The target is a HAD hydrolase (family IA, variant 1) from Anaerofustis.

Target sequence: MKYNTVIFDFDGVIVDSWLGIAKGFVKCLGEYGIVETIENVKKMIGPPFAHLIVDKYGFSREEGAKAIMIHRKYVREKGVYEANLFEGVYELLETLYNKGITLAIASNKPLENVACQAEYFKIDKFFEFINGQDDLQTRGNKADLVRETMKVLNIDDPHKVLMIGDKPTDIEGGHENGLDAVMVRYGYGNEEEIKGCNADYYIERPLDLLNIVLGD

Starting minibinder: MREEVLEAFREFLEEAKRRGLRREDFRAYLDSSTGRFYFRKRGGRPVLTVDFEDDPELVRAIYEEFRRVFRR

Co-folded model of the target and the binder:
């Protein structure tokens, strides 16, 4: 085995979750008289929506925190179920787990929602550790989530750890911690982001990861 | 590091093992925003909650104790 530990982003890597997330944010903005389409929100998936409402829509931090609770309520009650595993993910996780690979999640998604979806899709048993955020998503640096995950797992050799993501910030977060990083092409990264991220590996489908992790 | 916490946690784990629970029956989480580390049985309430920012070495020790009792 080339790697003994794999740290995953969640949305856009494990779960295809855009619909529920987008619906929740459209509803949130609508309560404040802001009209947005699900299609436009889909293009914005990646950065924490708690940050996006401030940075793109001009809310103060206080008003944004209040407003995003509408999004959180929708996602918690309905949106977590408006999602699917990407094809091949269950087999990927099961195979890696049975080969003795340590699996963990480092996600900007609210922890309660990650845990809920992992249980709903019955993949929670494969993950040794899940690192997520609170509803306000006050930590915005993927590198910090990865570092925390490595500390909890007591990682001795970063060269044996692989970071998997769908956005440049996932690749950067892995690299800042000395990890090799994989960019998935099936997630929410656009062509420009994928070309510009300098990942160590690129995969078209979840099962392509098996050769990278288990390969000679 | 709080020896009393680790001893109590060890006793919990040994009892769980005697009752037939396995490694995959447990979950470990960190809420990175608050720094709160949770350890629990699947579907259950947290058995242990620790502030990761206040005592990251205790969290590491808790996790190592879990690995020791429930080897993969």
């Amino acid at each position: 085995m080339k790697y003994n530990t794999v740290i995953f982003d969640f949305d856009g890597v494990i779960v295809d979750s855009w619909l529920g997330i987008a619906k929740g944010f459209v509803k949130c903005l609508g309560e404040y008289g802001i009209v947005e389409t699900i299609e436009n929100v889909k293009k914005m998936i990646g950065p924490p929506f708690a940050h996006l409402i401030v940075d793109k829509y001009g809310f103060s931090r206080e008003e944004g925190a209040k407003a995003i609770m509408i999004h959180r309520k929708y996602v918690r009650e309905k949106g977590v179920y408006e999602a699917n595993l990407f094809e091949g993910v269950y087999e990927l996780l099961e195979t890696l787990y049975n080969k003795g690979i340590t699996l963990a999640i480092a996600s900007n998604k609210p922890l309660e929602n990650v845990a809920c979806q992992a249980e709903y899709f019955k993949i929670d048993k494969f993950f040794e550790f899940i690192n997520g955020q609170d509803d306000l998503q006050t930590r915005g640096n993927k590198a910090d989530l990865v570092r925390e995950t490595m500390k909890v797992l007591n990682i001795d050799d970063p060269h044996k750890v692989l970071m998997i993501g769908d956005k440049p910030t996932d690749i950067e977060g892995g690299h800042e911690n000395g990890l090799d990083a994989v960019m998935v092409r099936y997630g929410y990264g656009n062509e420009e982001e994928i070309k510009g991220c300098n990942a160590d590996y690129y995969i078209e489908r979840p099962l392509d990861l098996l050769n990278i992790v288990l390969g000679d | 590091m709080r020896e009393e916490v680790l001893e109590a946690f060890r006793e919990f784990l040994e009892e769980a093992k005697r009752r037939g629970l396995r490694r995959e029956d447990f979950r470990a989480y960190l809420d990175s925003s608050t720094g709160r580390f949770y350890f629990r049985k699947r579907g259950g309430r947290p058995v242990l909650t620790v502030d990761f920012e206040d005592d990251p070495e205790l969290v590491r020790a808790i996790y190592e104790e879990f690995r020791r009792v429930f080897r993969r």

All structures and outcomes here are computed, from models of the binding interface, and none is measured.

What does F26→Y/P56→H/Y63→L do to the starting binder? Y63, in helix 2, hydrogen-bonds to target E128 and lies against V152 and L153; the other two make no steady contact.

Prediction: The mutant is expected to hurt. L63 keeps only V152, probably because leucine lacks tyrosine's reach and hydroxyl, though the other replacements may contribute.

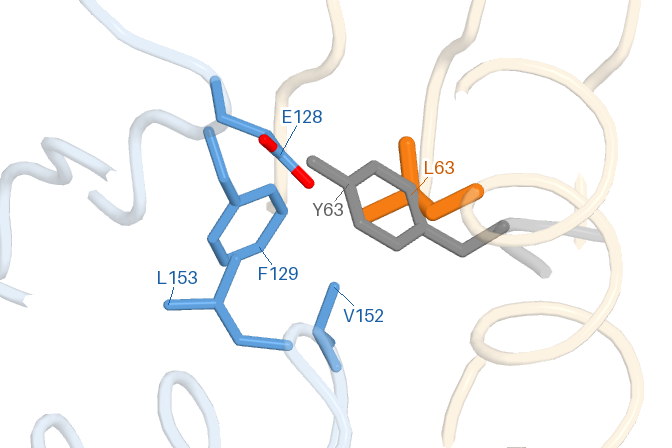
Y63→L near target E128, V152 and L153, with the old side chain gray, the new one orange and target residues blue. Throughout, dashed lines are the polar contacts of just the one model drawn; only those that persist from model to model count as bonds in the text.

How does S33→D/E53→D/E64→M fare? In the binder's loops, S33 hydrogen-bonds to target Q133 and D134, and E53 forms a salt bridge with R139. E64, in helix 2, hydrogen-bonds to N154.

Prediction: It is expected to hurt badly. D53 keeps the bridge, and M64 merely touches N154. D33 bonds to T138 instead and puts a negative charge beside D134, a plausible source of repulsion.

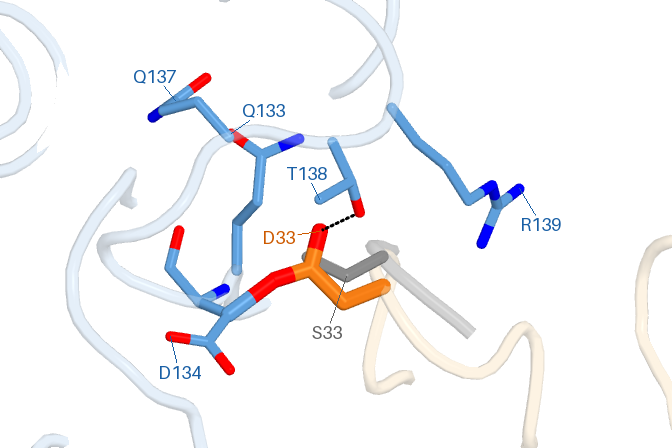
S33→D beside target Q133, D134 and T138.

What about D31→N/R45→P? Binder D31, in strand 1, rests on target Q133 and D134 and bonds to the D134 backbone. Loop residue R45 has no steady partner.

Prediction: This pair is expected to help and becomes the baseline. N31 only grazes the target and P45 makes no steady contact, so new contacts do not explain the gain. Removing a negative charge near D134 may matter, or proline may stiffen its loop.

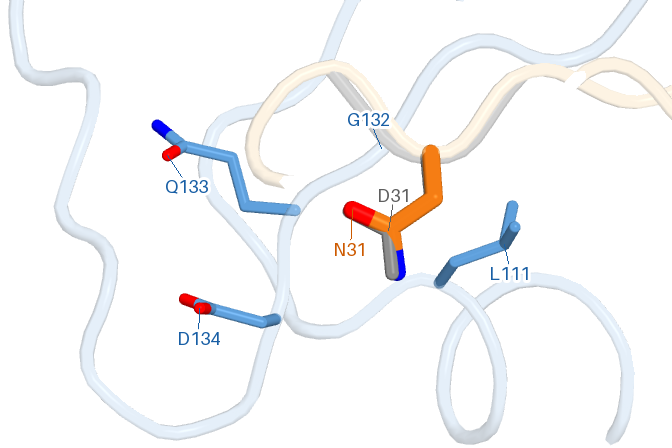
D31→N near target Q133 and D134.

What follows from Y29→W/L30→K in strand 1? Binder Y29 lies against target L111, A115 and I130. L30 touches F129, N131 and E148 while its backbone pairs with I130 and G132.

Prediction: The replacements are expected to hurt severely, and the binder has no reliable placement. A bulkier ring or a charge next to F129 could disturb the strand pairing.

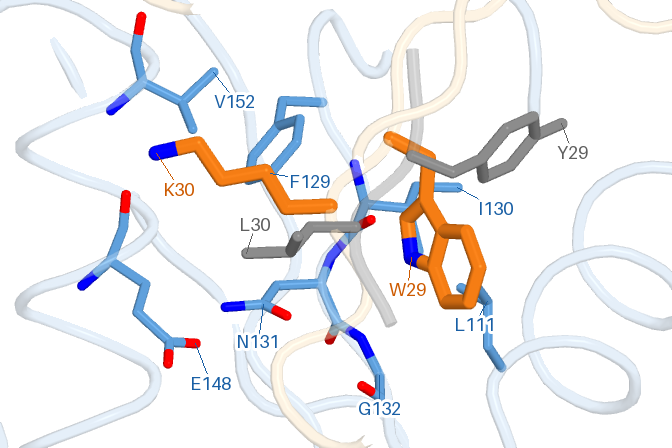
Y29→W/L30→K laid onto the earlier design's pose, near target L111, F129 and I130.

How does N31→D/V47→L/E53→P compare with the baseline? Binder N31 brushes the target around D134, V47 in strand 3 has no steady contact, and E53 sits near the like-charged E148.

Prediction: Expect it to hurt considerably. D31 touches L111, P53 hardly reaches R139, and binder S32 loses L145. This fits a preference for neutral asparagine at 31, but proline could also distort its loop.

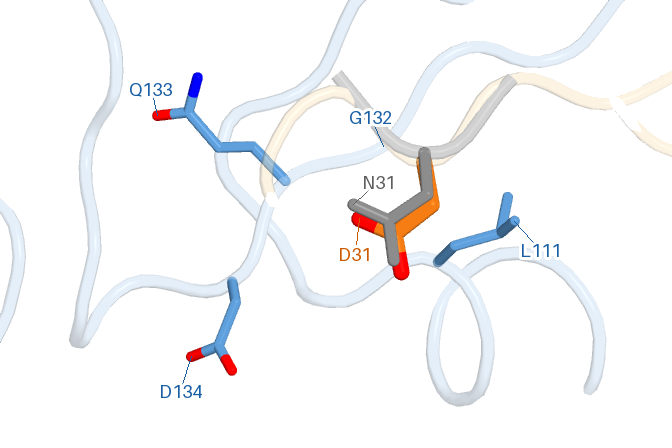
N31→D near target L111 and D134.

What happens with E64→A/F66→W in helix 2? Binder E64 hydrogen-bonds to target N154, while F66 makes no steady contact.

Prediction: The mutant is expected to help, and both replacements carry forward. A64 gives up the bond, but binder R60 gains a backbone bond to N154, and W66 settles against E128. The larger ring may extend the interface, though its share is not isolated.

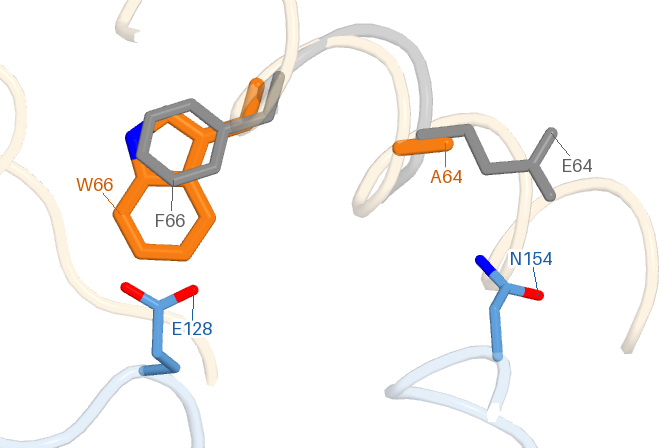
E64→A/F66→W with target N154 and E128.

What is the effect of S32→K/R60→K? Binder S32, just past strand 1, pairs its backbone with target G132, touches L145 and hydrogen-bonds to E148. R60, in helix 2, contacts K151 and bonds to N154.

Prediction: These are expected to hurt greatly, leaving the pose uncertain. Lysine might seem to suit E148, but it may be too long for the space serine occupies.

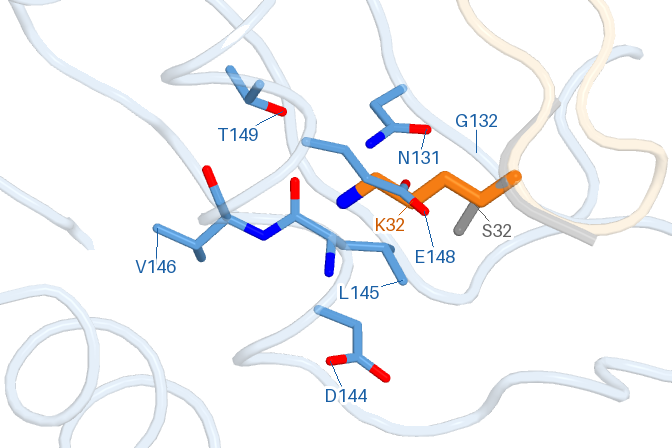
S32→K laid onto the earlier design's pose, near target G132, L145 and E148.

Where does R23→Y/A28→L/A61→G lead? Binder loop residue R23 forms a salt bridge with target E128, A28 in strand 1 pairs its backbone with I130, and A61 in helix 2 has no steady contact.

Prediction: The trio is expected to help and forms the new baseline. Y23 both bonds to and lies against E128. L28 covers F129 and adds backbone pairing with E128, while binder R27 gains bonds to the D124 and F127 backbones. A longer, tighter strand pairing is a likely reason.

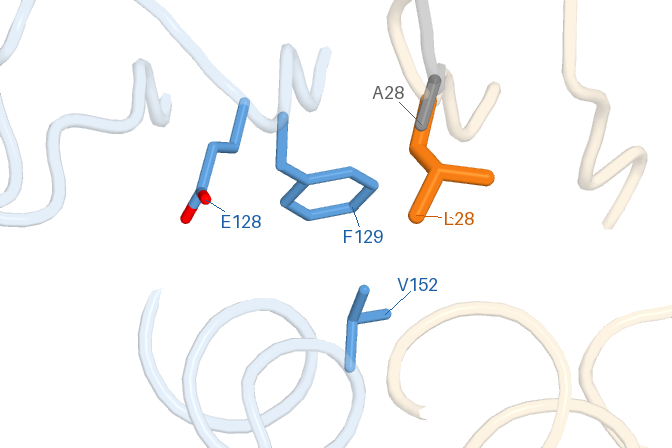
A28→L beside target E128 and F129.

What does Y29→W/S32→W/G43→K bring? Binder Y29 rests on target L111 and I130, S32 sits against L145 and bonds to E148, and loop residue G43 just brushes E119.

Prediction: It is expected to hurt sharply, with no dependable binding pose. Crowding at 29 or 32 is plausible, although neither position is tested alone.

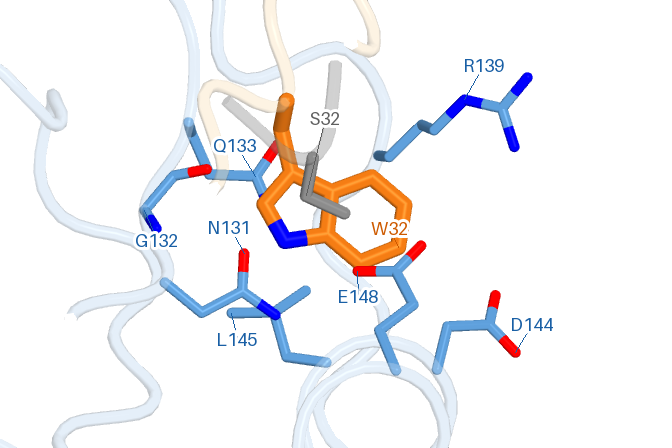
S32→W laid onto the earlier design's pose, near target G132, L145 and E148.

How about L28→V/Y29→F/R40→K? Binder L28 pairs with target E128 and I130 and covers F129, Y29 touches L111 and I130, and R40 in strand 2 bridges to E119.

Prediction: Though conservative, the set is expected to hurt a great deal. F29 keeps its nonpolar partners, but V28 loses the E128 pairing, K40 loses E119, and binder R27 loses its bonds to the target backbone. The strand pairing may be fraying.

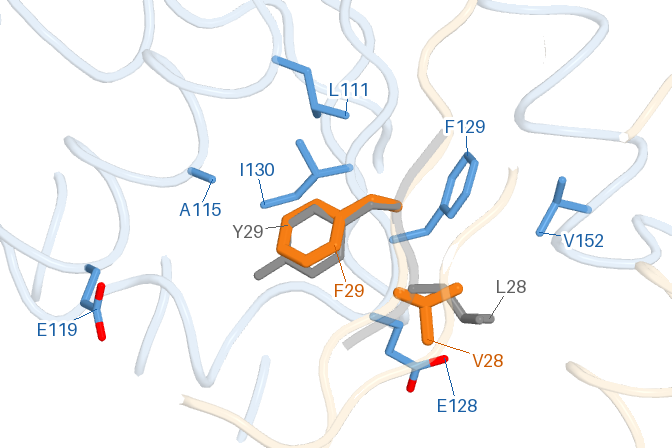
Y29→F/L28→V near target L111, F129 and I130.

What comes of Y38→F/R40→K/R72→E? Binder Y38, in strand 2, touches target L111, R40 bridges to E119, and the terminal R72 bonds to Y97.

Prediction: Little change is expected, and the baseline stays. F38 retains L111, K40 scarcely reaches E119, and binder R71 takes over the bond to Y97. The E119 bridge thus seems dispensable, making R40→K a less likely cause of the previous result.

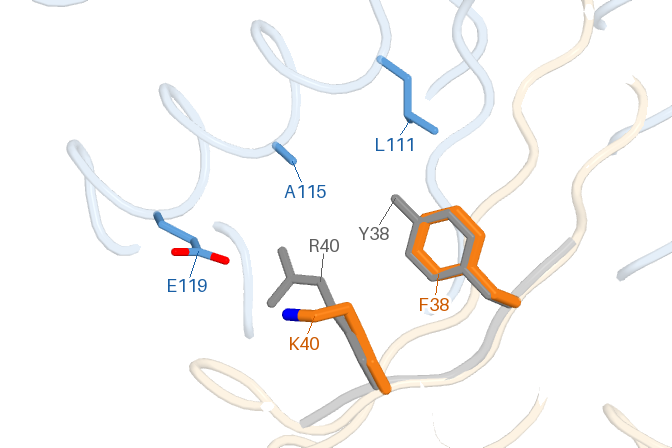
Y38→F/R40→K near target L111 and E119.

What does E24→T/N31→F do? Binder loop residue E24 bonds to target Y97 and touches K125; N31 now bonds to the D134 backbone.

Prediction: The pair is expected to hurt heavily, and the binder cannot be placed with confidence. Phenylalanine offers no side-chain hydrogen bond and may crowd this polar spot, while threonine may fall short of Y97.

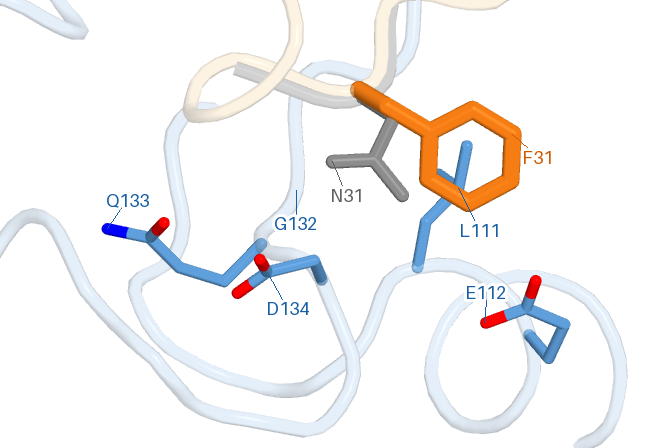
N31→F laid out near target Q133 and D134.

How does the binder respond to F52→V/R60→P? F52, in a loop, lies across target E148, K151 and V152, while R60 bonds to N154.

Prediction: This is expected to hurt substantially. V52 makes no steady contact, and P60 keeps only the backbone bond. Valine is probably too small to cover that patch, and proline may strain helix 2.

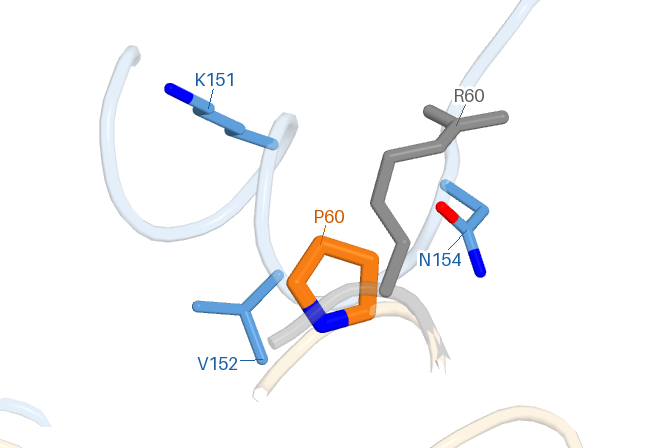
R60→P near target K151, V152 and N154.

What about A64→M/R67→G in helix 2? Binder A64 grazes target N154, and R67 forms a salt bridge with E128.

Prediction: The mutant is expected to hurt markedly. M64 gains contact with N154, but G67 loses the bridge and binder R27 loses its bonds to the target backbone. E128 probably needs its positive partner, and glycine may loosen the helix.

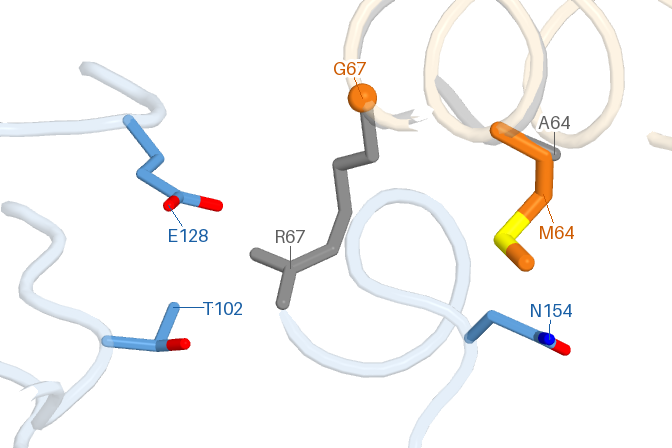
R67→G/A64→M with target E128 and N154.

What results from Y23→L/E24→D/R42→M in the binder's loops? Y23 bonds to target E128, E24 bonds to Y97, and R42 bridges to D124 and bonds to the E119 backbone.

Prediction: Together they are expected to hurt badly. L23 and D24 have no steady partners, and M42 only leans on A115 and E119. Nonpolar contact apparently cannot make up for the lost polar bonds.

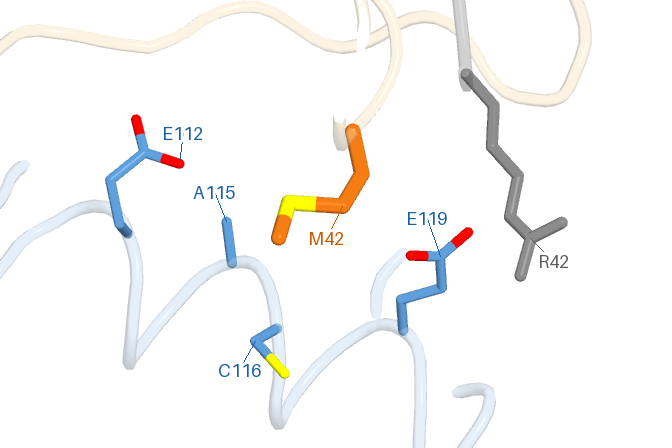
R42→M near target A115 and E119, with the old binder laid onto the new pose.

How does R27→I/Y63→W fare? Binder R27, in strand 1, bridges to target D124 and bonds to the D124 and F127 backbones. Y63 bonds to E128 and touches V152 and L153.

Prediction: Expect this to hurt greatly. W63 keeps the E128 bond but loses V152, and I27 touches only I130. Binder R42 picks up the backbone bonds while giving up its bond to E119, seemingly a poor substitute for having both arginines.

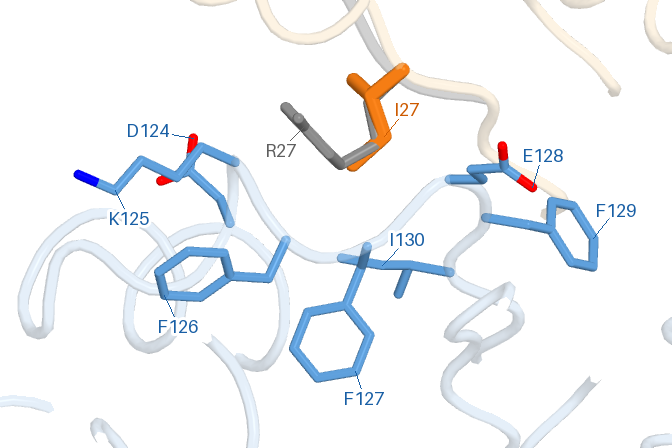
R27→I near target D124, F127 and I130.

The best design carries R23→Y/A28→L/D31→N/R45→P/A61→G/E64→A/F66→W. It is predicted to bind far better than the start, with a confidently modelled interface.

Final sequence: MREEVLEAFREFLEEAKRRGLRYEDFRLYLNSSTGRFYFRKRGGPPVLTVDFEDDPELVRGIYAEWRRVFRR

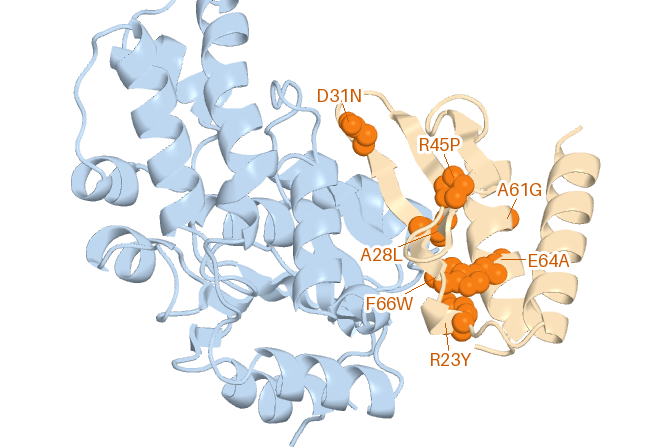
The final complex, with the target pale blue, the binder pale orange and side chains that differ from the start as orange spheres.

The predictions favor a binder whose positions 28 to 32 pair, backbone to backbone, with target E128 to G132. They favor leucines at 28 and 30 over target F129, tyrosine at 29 against L111 and I130, and small, neutral, polar residues at 31 to 33. Binder R27 suits target D124 and the nearby backbone, supported by R42. Binder Y23, Y63, W66 and R67 surround target E128, while F52 and Y63 cover V152. Binder positions 38, 40 and 72 appear more forgiving.

Because every mutant combines replacements, the cautions are inferences: avoid negative charge near target D134, bulkier side chains at binder 29, 31 or 32, proline at 60, and loss of the arginines at 27 and 67.